Tuning a nanobody against a DUF7147 protein

The target is a DUF7147 domain-containing protein from the Bacillaceae, and the sequence here may be just one domain of it. The site is a mostly helical surface where phenylalanine, methionine and valine sit among polar and acidic side chains. The binder is a 117-residue nanobody. Every structure and outcome below is computed, and none has been checked by experiment.

Target sequence: MNQRVIKLGNGYADFFELMELAVTNQSRLIACFQLETLDDRISLGIVLKPAKHPSTFMPIYLCLEGFKRDSKRVHQFQEFANQEGHTLHTVAVKPLNLFYDDEQYARYLIGLLRSQRVLPPMG

Starting nanobody: EVQLVESGGGLVQPGGSLRLSCVGSGRLDSNFTPGWYRQAPGQEPEFLARIARSGGTNYADSVKGRFTISRDLAKSTVYLQMDYLKPEDTAVYYCNAFDFKEMKYAWGQGTQVTVSS

This is the structural model for those sequences.
């Protein structure tokens, strides 16, 4: 199964888009997660099953490093995951700025999320 | 906080139809994405249908083609039209709506639907 990180940005409008994607596509929603750096930079993300047509990849939508641990948006996301019946996966991560480019970060993230059982194993 | 109240449940024979209604205490406009769930005894809740903010609809595979979600903004009401009902559709049916101002769901109390001969 091809898994692909889709970065939405790190502002309020991007959080709104993440939530709209999760709610609108809830039948495909398989995981909710947050990423935490040591210096309190929080990313929020969702994993969806592939759309039936035309796509065959598993999208991982991500609002990257735009939040703080105790922020309203992080709390809202945690509550949403609970209401959906998903355990929110909290994963410690290296910050984006330690990676050469977005592709290197995406490969790191996918491997980490598989090891933490946020993503299903390779098919 | 929006309040939601379901109605229209009851007893219906297999193959029959039933229309559920969900009335909101306020206008269910584009700040909300209303949807329907059901729960049979001893089962996990099951998503059925949702209206996106764009007005597009999303259905669970189990009901696609038999159930239709719609809304009437003027009446603050969301509907679930259920056709070709089967005994396995027996459950308590809940409406909800995701409130994008509060970033959380509001839930109704549920209405019983029983499909039996």
């Amino acid at each position: 199964m091809n898994q692909r990180v889709i970065k939405l940005g790190n502002g309020y409008a991007d959080f709104f888009e993440l939530m709209e994607l999760a709610v609108t596509n809830q039948s495909r929603l398989i995981a909710c997660f947050q990423l935490e750096t040591l210096d309190d930079r929080i990313s929020l993300g969702i994993v969806l099953k592939p759309a039936k047509h035309p796509s065959t990849f598993m999208p991982i939508y991500l609002c990257l490093e735009g939040f703080k641990r105790d922020s309203k948006r992080v709390h809202q996301f945690q509550e949403f995951a609970n209401q959906e019946g998903h355990t929110l996966h909290t994963v410690a991560v290296k910050p984006l700025n330690l990676f050469y480019d977005d592709e290197q970060y995406a490969r790191y993230l996918i491997g980490l999320l598989r090891s933490q059982r946020v993503l299903p194993p390779m098919g | 906080e929006v309040q939601l109240v379901e109605s229209g449940g009851g007893l219906v024979q297999p193959g029959g139809s039933l229309r559920l209604s969900c009335v909101g205490s306020g206008r269910l406009d584009s700040n909300f994405t209303p949807g329907w769930y059901r729960q049979a005894p001893g089962q996990e809740p099951e998503f059925l249908a949702r209206i996106a903010r764009s007005g597009g609809t999303n259905y669970a595979d189990s009901v696609k083609g038999r159930f239709t979600i719609s809304r009437d903004l003027a009446k603050s009401t969301v509907y679930l039209q259920m056709d070709y009902l089967k005994p396995e559709d027996t459950a308590v049916y809940y409406c909800n709506a995701f409130d994008f101002k509060e970033m959380k769901y509001a839930w109704g109390q549920g209405t019983q639907v029983t499909v039996s001969s």

Numbering runs sequentially along each chain and follows no antibody scheme. At the start, the nanobody's CDR3 covers target F15, F16, M19 and F80, while CDR2 and the framework meet the stretch from target E20 to S27. Each candidate is built on and compared with the template, meaning the best design so far.

Q: What's the binding verdict on R50L, A52G and M103D together?

A: Unfavorable: much weaker predicted binding. In CDR2, R50 hydrogen-bonds to target Q26 and A52 rests on target T24. In CDR3, M103 nestles among target F15, F16, M19 and Q76. The candidate has no reliable placement. A charge in that greasy spot is a plausible cost, but any of the three changes could be responsible.

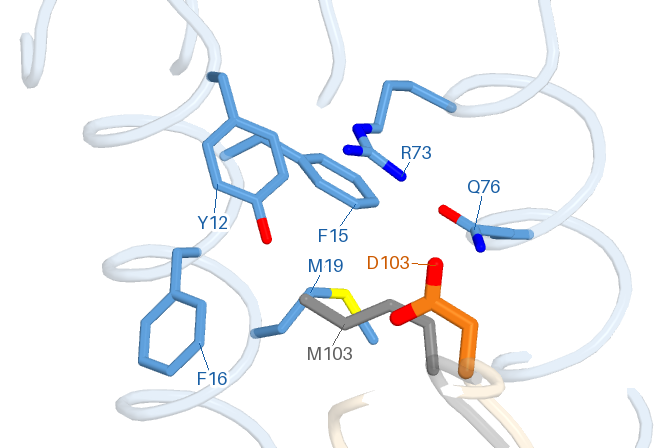
M103D overlaid on the earlier pose near target F15, F16, M19 and Q76, with the old side chain gray, the new one orange and target residues blue. Only one of the repeated predictions is pictured each time, with dashes for its possible hydrogen bonds; the description keeps to bonds found in a majority of the models.

Q: Would T33G, R53Y and K104L help or hurt the interaction?

A: Hurt, and badly, in the prediction. T33 in CDR1 and K104 in CDR3 only graze the target, but R53 in CDR2 lies against target F16 and forms a salt bridge with E20. Tyrosine cannot supply that charge, which may matter, though the changes are not separated and the candidate's position is uncertain.

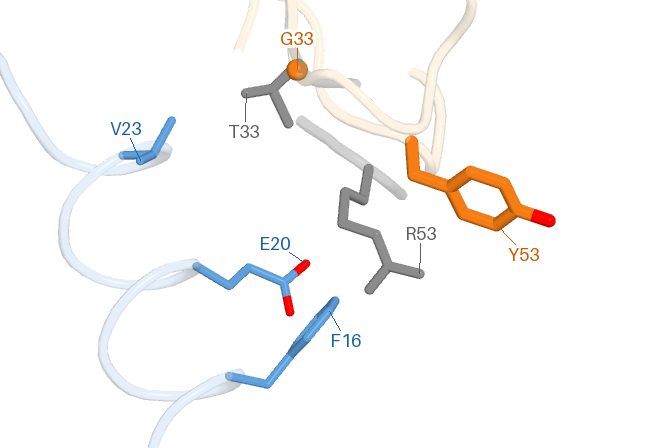
R53Y and T33G overlaid on the earlier pose, with target F16, E20 and V23.

Q: In what direction, if any, would R50W move binding?

A: Sharply downward, as modelled. R50 leans on target V23 and hydrogen-bonds to Q26, while the tryptophan version finds no convincing pose. A rigid double ring probably cannot follow the path of a flexible arm with a polar tip.

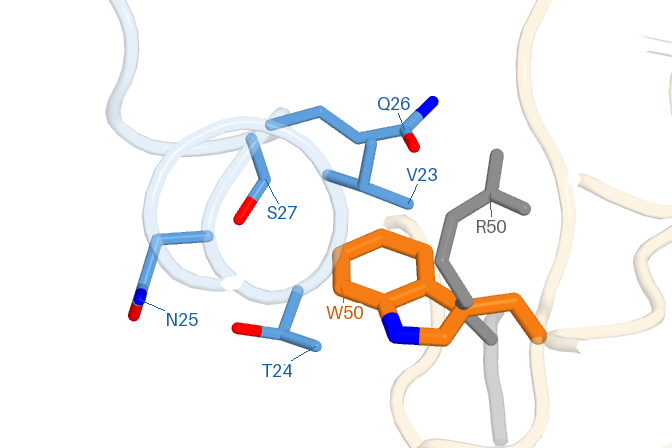
R50W beside target V23 through S27.

Q: Does Y105F make a better binder, a worse one or an equivalent?

A: An equivalent, by prediction, so the template stays. Y105 in CDR3 lies across target F80, Q83 and E84, hydrogen-bonding to E84 and, through its backbone, to Q83. Phenylalanine keeps only the F80 contact. Nearby, framework Y37 picks up a bond to target E84, perhaps compensating, while other contacts shuffle and the salt bridge from binder D61 to target K52 goes. The hydroxyl looks dispensable.

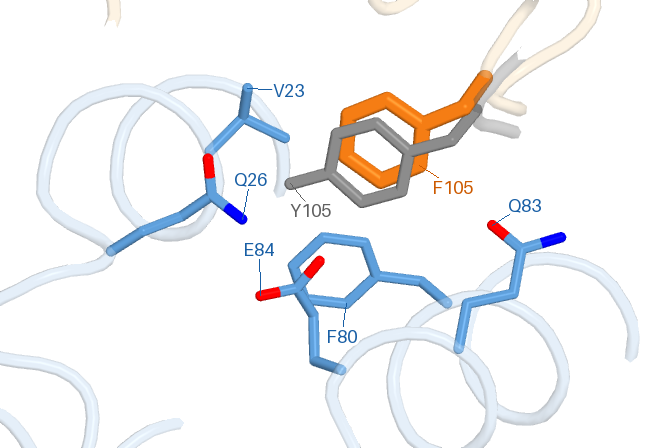
Y105F with target F80, Q83 and E84.

Q: How is F98Y expected to compare with the template?

A: Likely much impaired. F98 in CDR3 presses against target M19, V23 and F80, all nonpolar. With tyrosine, no dependable complex emerges. The added hydroxyl may be crowded there or lack a partner.

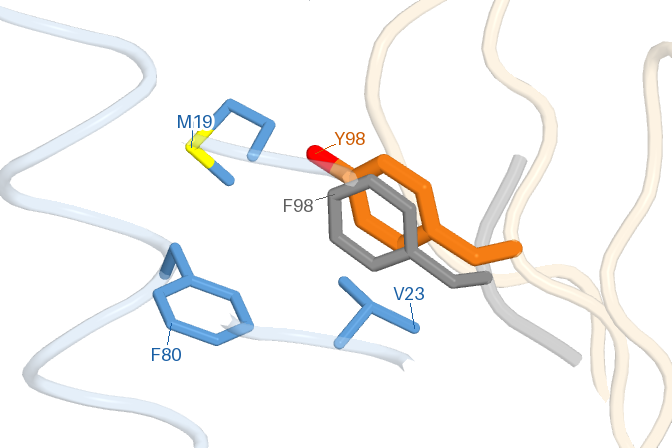
F98Y among target M19, V23 and F80.

Q: What's the verdict on F98V, M103V and K104Y?

A: Unfavorable, with far weaker binding predicted. F98 and M103 together cover the target's hydrophobic patch, while K104 just brushes target Q83. Valines are greasy too, but may be too short to reach. With three changes and no trustworthy pose, that remains a guess.

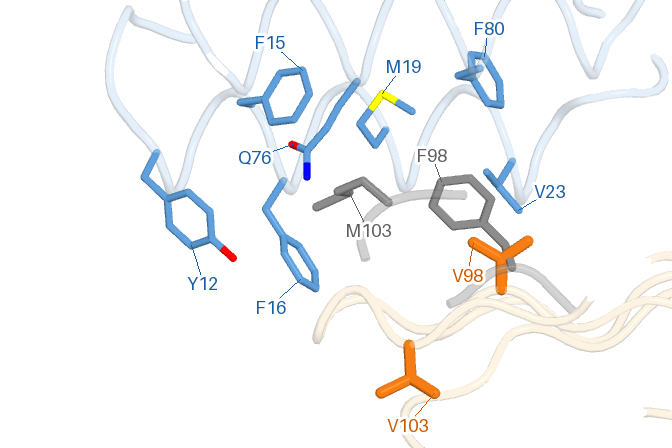
M103V and F98V overlaid on the earlier pose, facing target F15, F16, M19, V23 and F80.

Q: Would T33S help or hurt?

A: Help, according to the prediction, and this candidate becomes the template. Serine skims target V23 just as threonine does, and binder R50 now also rests against target Q26. Dropping a methyl group may let neighboring side chains settle, though the contacts at position 33 do not explain the gain.

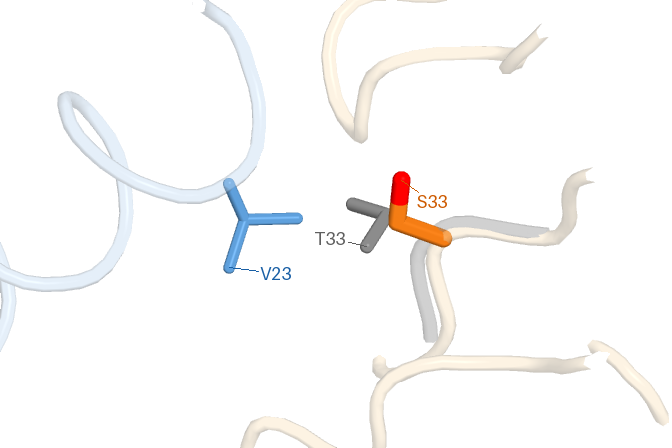
T33S next to target V23.

Q: Which way, if any, would F98M move binding?

A: Steeply downward, in the model. In this template F98 touches target V23 and F80, and methionine touches them too, so the contacts alone don't account for the drop. Taken with F98Y, it suggests that the spot favors a flat, rigid, wholly nonpolar ring.

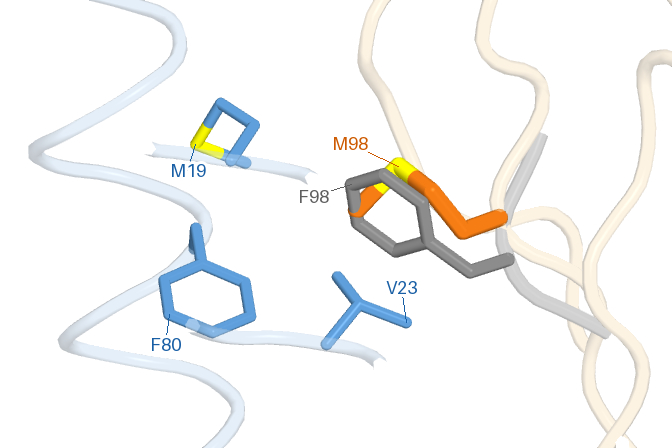
F98M with target M19, V23 and F80.

Q: Is the F100N candidate better, worse or equivalent?

A: A far worse predicted binder. F100 in CDR3 spreads over target F16, E20 and V23. Small, polar asparagine offers little of that surface, which may be why the candidate cannot be placed with confidence.

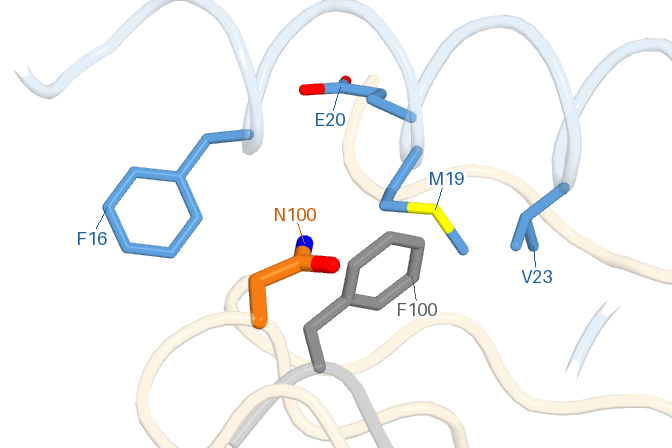
F100N near target F16, M19, E20 and V23.

Q: What outcome is expected for S33K?

A: Likely severely impaired relative to the template. S33 sits at the fringe of target V23, and the lysine version has no settled pose. Although acidic target E20 is nearby, there may be no room for a long, charged side chain.

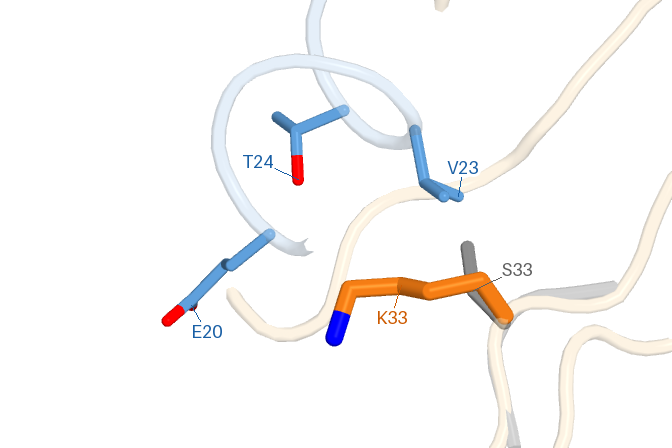
S33K near target E20, V23 and T24.

Q: What's the binding verdict on Y105N?

A: Unfavorable: weaker computed binding. Asparagine hydrogen-bonds to target Q83 but gives up the tyrosine's packing on F80, Q83 and E84. Binder Y37 again finds target E84, without rescuing the design. Since phenylalanine is tolerated here, the ring seems to be what counts.

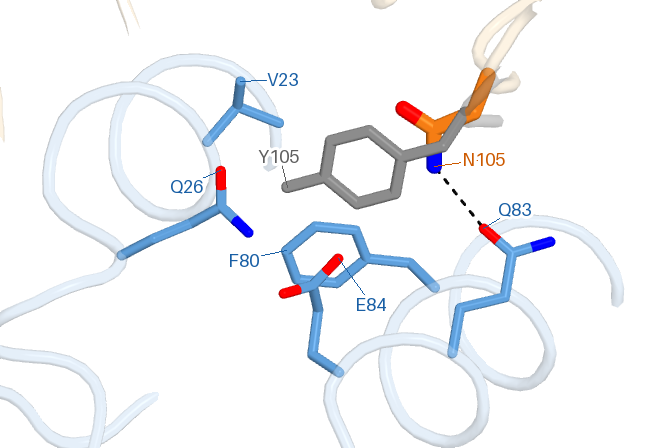
Y105N with target F80, Q83 and E84.

Q: Would S33V help or hurt the interaction?

A: Hurt, the prediction says. Valine makes firmer contact with target V23 than serine does. However, binder R50 trades its packing on target Q26 for a bond to the V23 backbone, and binder E102 loses its backbone bond to target Q76. Like threonine, valine branches close to the main chain, and that bulk may disturb its neighbors.

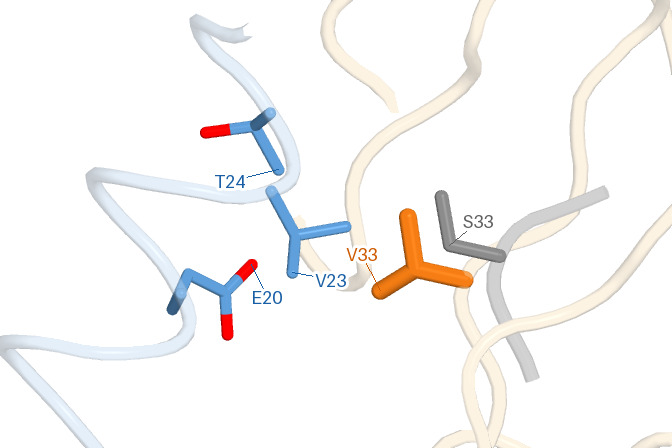
S33V with target E20, V23 and T24.

Q: In what direction would S33M, N58Q and F98M move binding?

A: Far downward, as computed, with no clear pose. The changes enlarge the residue beside target V23, lengthen the CDR2 side chain that bonds to the backbone of target T24, and remove the ring against target F80. F98M is heavily penalized on its own, so this says little about the other two.

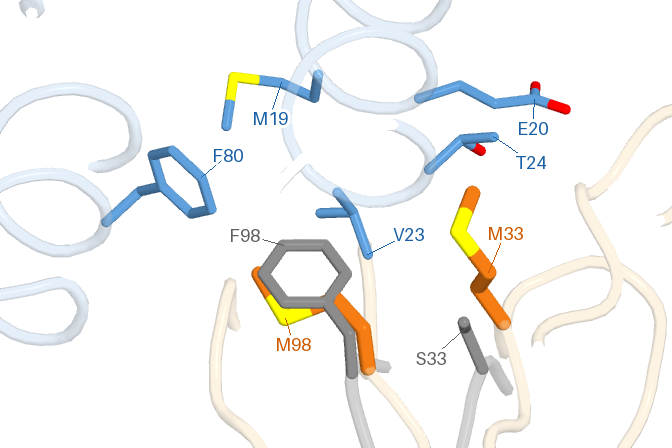
F98M and S33M near target M19, V23 and F80.

Q: Does F100Y give a better, worse or equivalent binder?

A: A better one, as predicted, and it takes over as the template. Tyrosine keeps the ring against target F16 and E20 and lets go of V23. Farther off, binder K64 is no longer close to the like-charged target K52. A hydroxyl may suit this partly polar edge, but no new hydrogen bond appears to explain the gain.

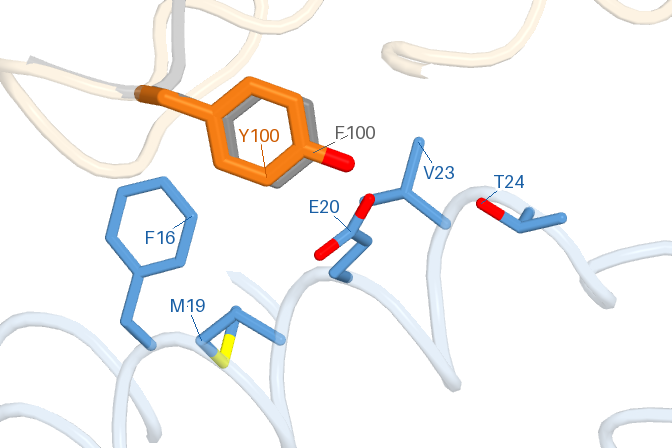
F100Y with target F16, M19, E20 and V23.

Q: How are R53A, Y100F and Y105R expected to fare together?

A: Likely far behind the template, with no credible pose. The candidate gives up the salt bridge to target E20, undoes the favorable change beside target F16, and replaces the ring on target F80 with a charged chain. Each could contribute.

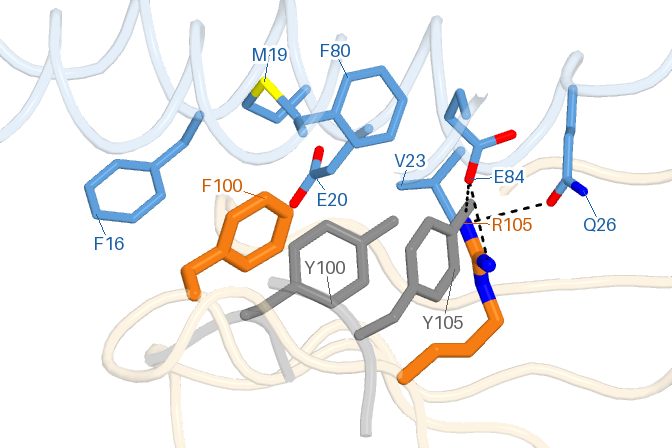
Y105R and Y100F near target F16, E20, F80 and E84.

Q: What's the verdict on R53F, Y100R and Y105E?

A: Unfavorable: predicted binding falls a long way, and the placement is unresolved. R53's salt bridge to target E20 goes, as do the rings lying on target F16 and F80. Glutamate at 105 could also repel target E84, though the blame cannot be divided.

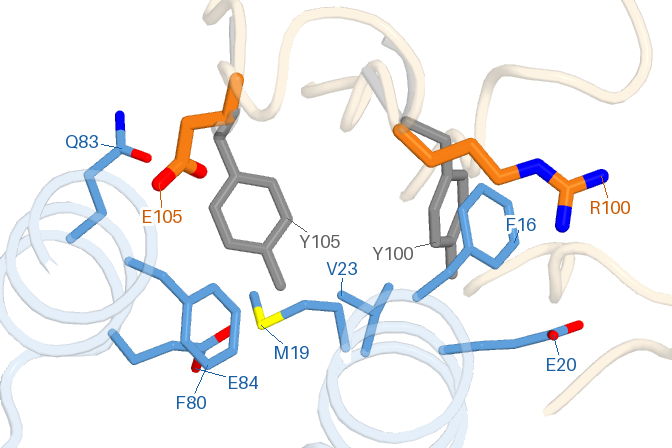
Y105E and Y100R overlaid on the earlier pose, near target F16, E20, F80 and E84.

Q: Would S33L, R50F and M103N help or hurt?

A: Hurt greatly, in the model, which offers no firm pose. Leucine adds bulk beside target V23, phenylalanine cannot make R50's bond to target Q26, and asparagine puts a polar group against target F15, F16 and M19. All three are plausible liabilities, and none is isolated.

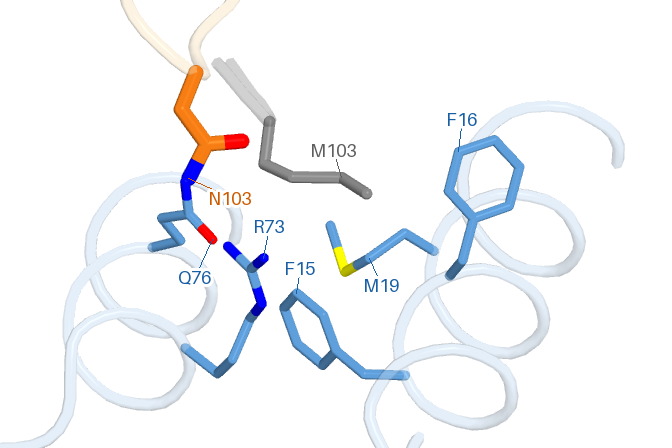
M103N overlaid on the earlier pose, with target F15, F16, M19 and Q76.

Q: In what direction, if any, would N58D move binding?

A: No direction; predicted binding stays about put, and so does the template. N58 by now only grazes target T24. Aspartate rests on target S27 and hydrogen-bonds to its side chain and to the backbone of Q26 and S27. The cost of pulling a charge out of water may cancel those gains.

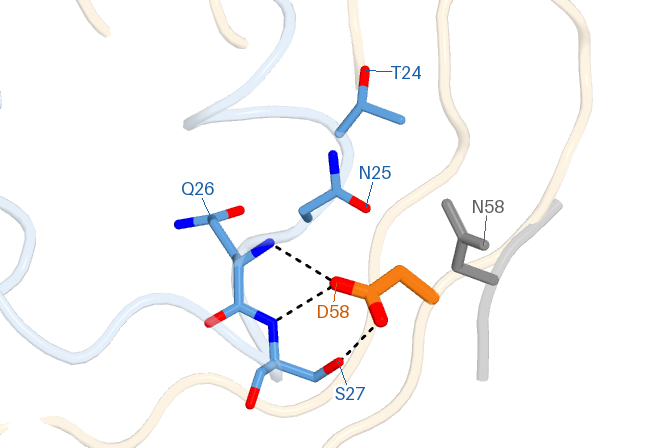
N58D beside target T24 through S27.

Q: Do S54D, N58D and Y105F make a better, worse or equivalent binder?

A: A better predicted binder, and all three changes are kept. In CDR2, S54 brushes target E20, whereas D54 has no lasting contact. D58 again bonds to target Q26 and S27. F105 lies on target F80, Q83 and E84 without the tyrosine's hydrogen bonds, and binder Y37 bonds to E84. Binder K64 moves back near target K52. N58D and Y105F are each neutral alone, the latter on an earlier template, and S54D is never tried alone, so the credit belongs to the set.

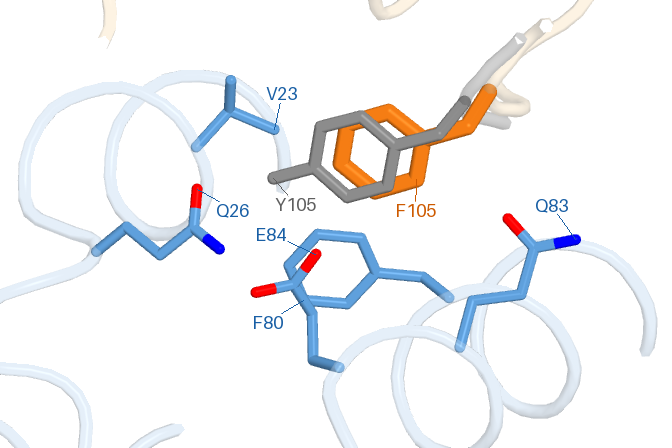
Y105F with target F80, Q83 and E84.

That candidate is the best overall, carrying T33S, S54D, N58D, F100Y and Y105F. It is predicted to bind far better than the start, with moderate confidence in the modelled interface.

Final nanobody: EVQLVESGGGLVQPGGSLRLSCVGSGRLDSNFSPGWYRQAPGQEPEFLARIARDGGTDYADSVKGRFTISRDLAKSTVYLQMDYLKPEDTAVYYCNAFDYKEMKFAWGQGTQVTVSS

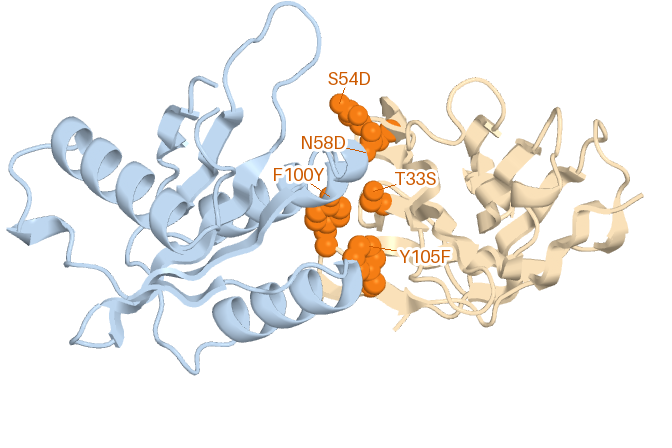
The final complex, with the target pale blue, the nanobody pale orange and the side chains that differ from the start as orange spheres.

So what does this target want? The predictions favor a hydrophobic, largely aromatic CDR3: phenylalanine at 98 against target M19, V23 and F80, tyrosine at 100 against target F16 and E20, and either ring at 105 over target F80. Binder M103 fills the space by target F15, F16 and M19, although it is only ever replaced alongside other changes.

Around that core, they favor a small serine at 33 and polar partners for the target's polar rim: R50 and Y37 for target Q26, and R53 for target E20, with R53 likewise judged only in combinations. Aspartate at 58 fits target Q26 and S27, but shows a predicted gain only in company with D54 and F105. The things to avoid are bulk at 33, tryptophan at 50, even mild substitutions at 98, and small polar residues in place of the rings at 100 and 105.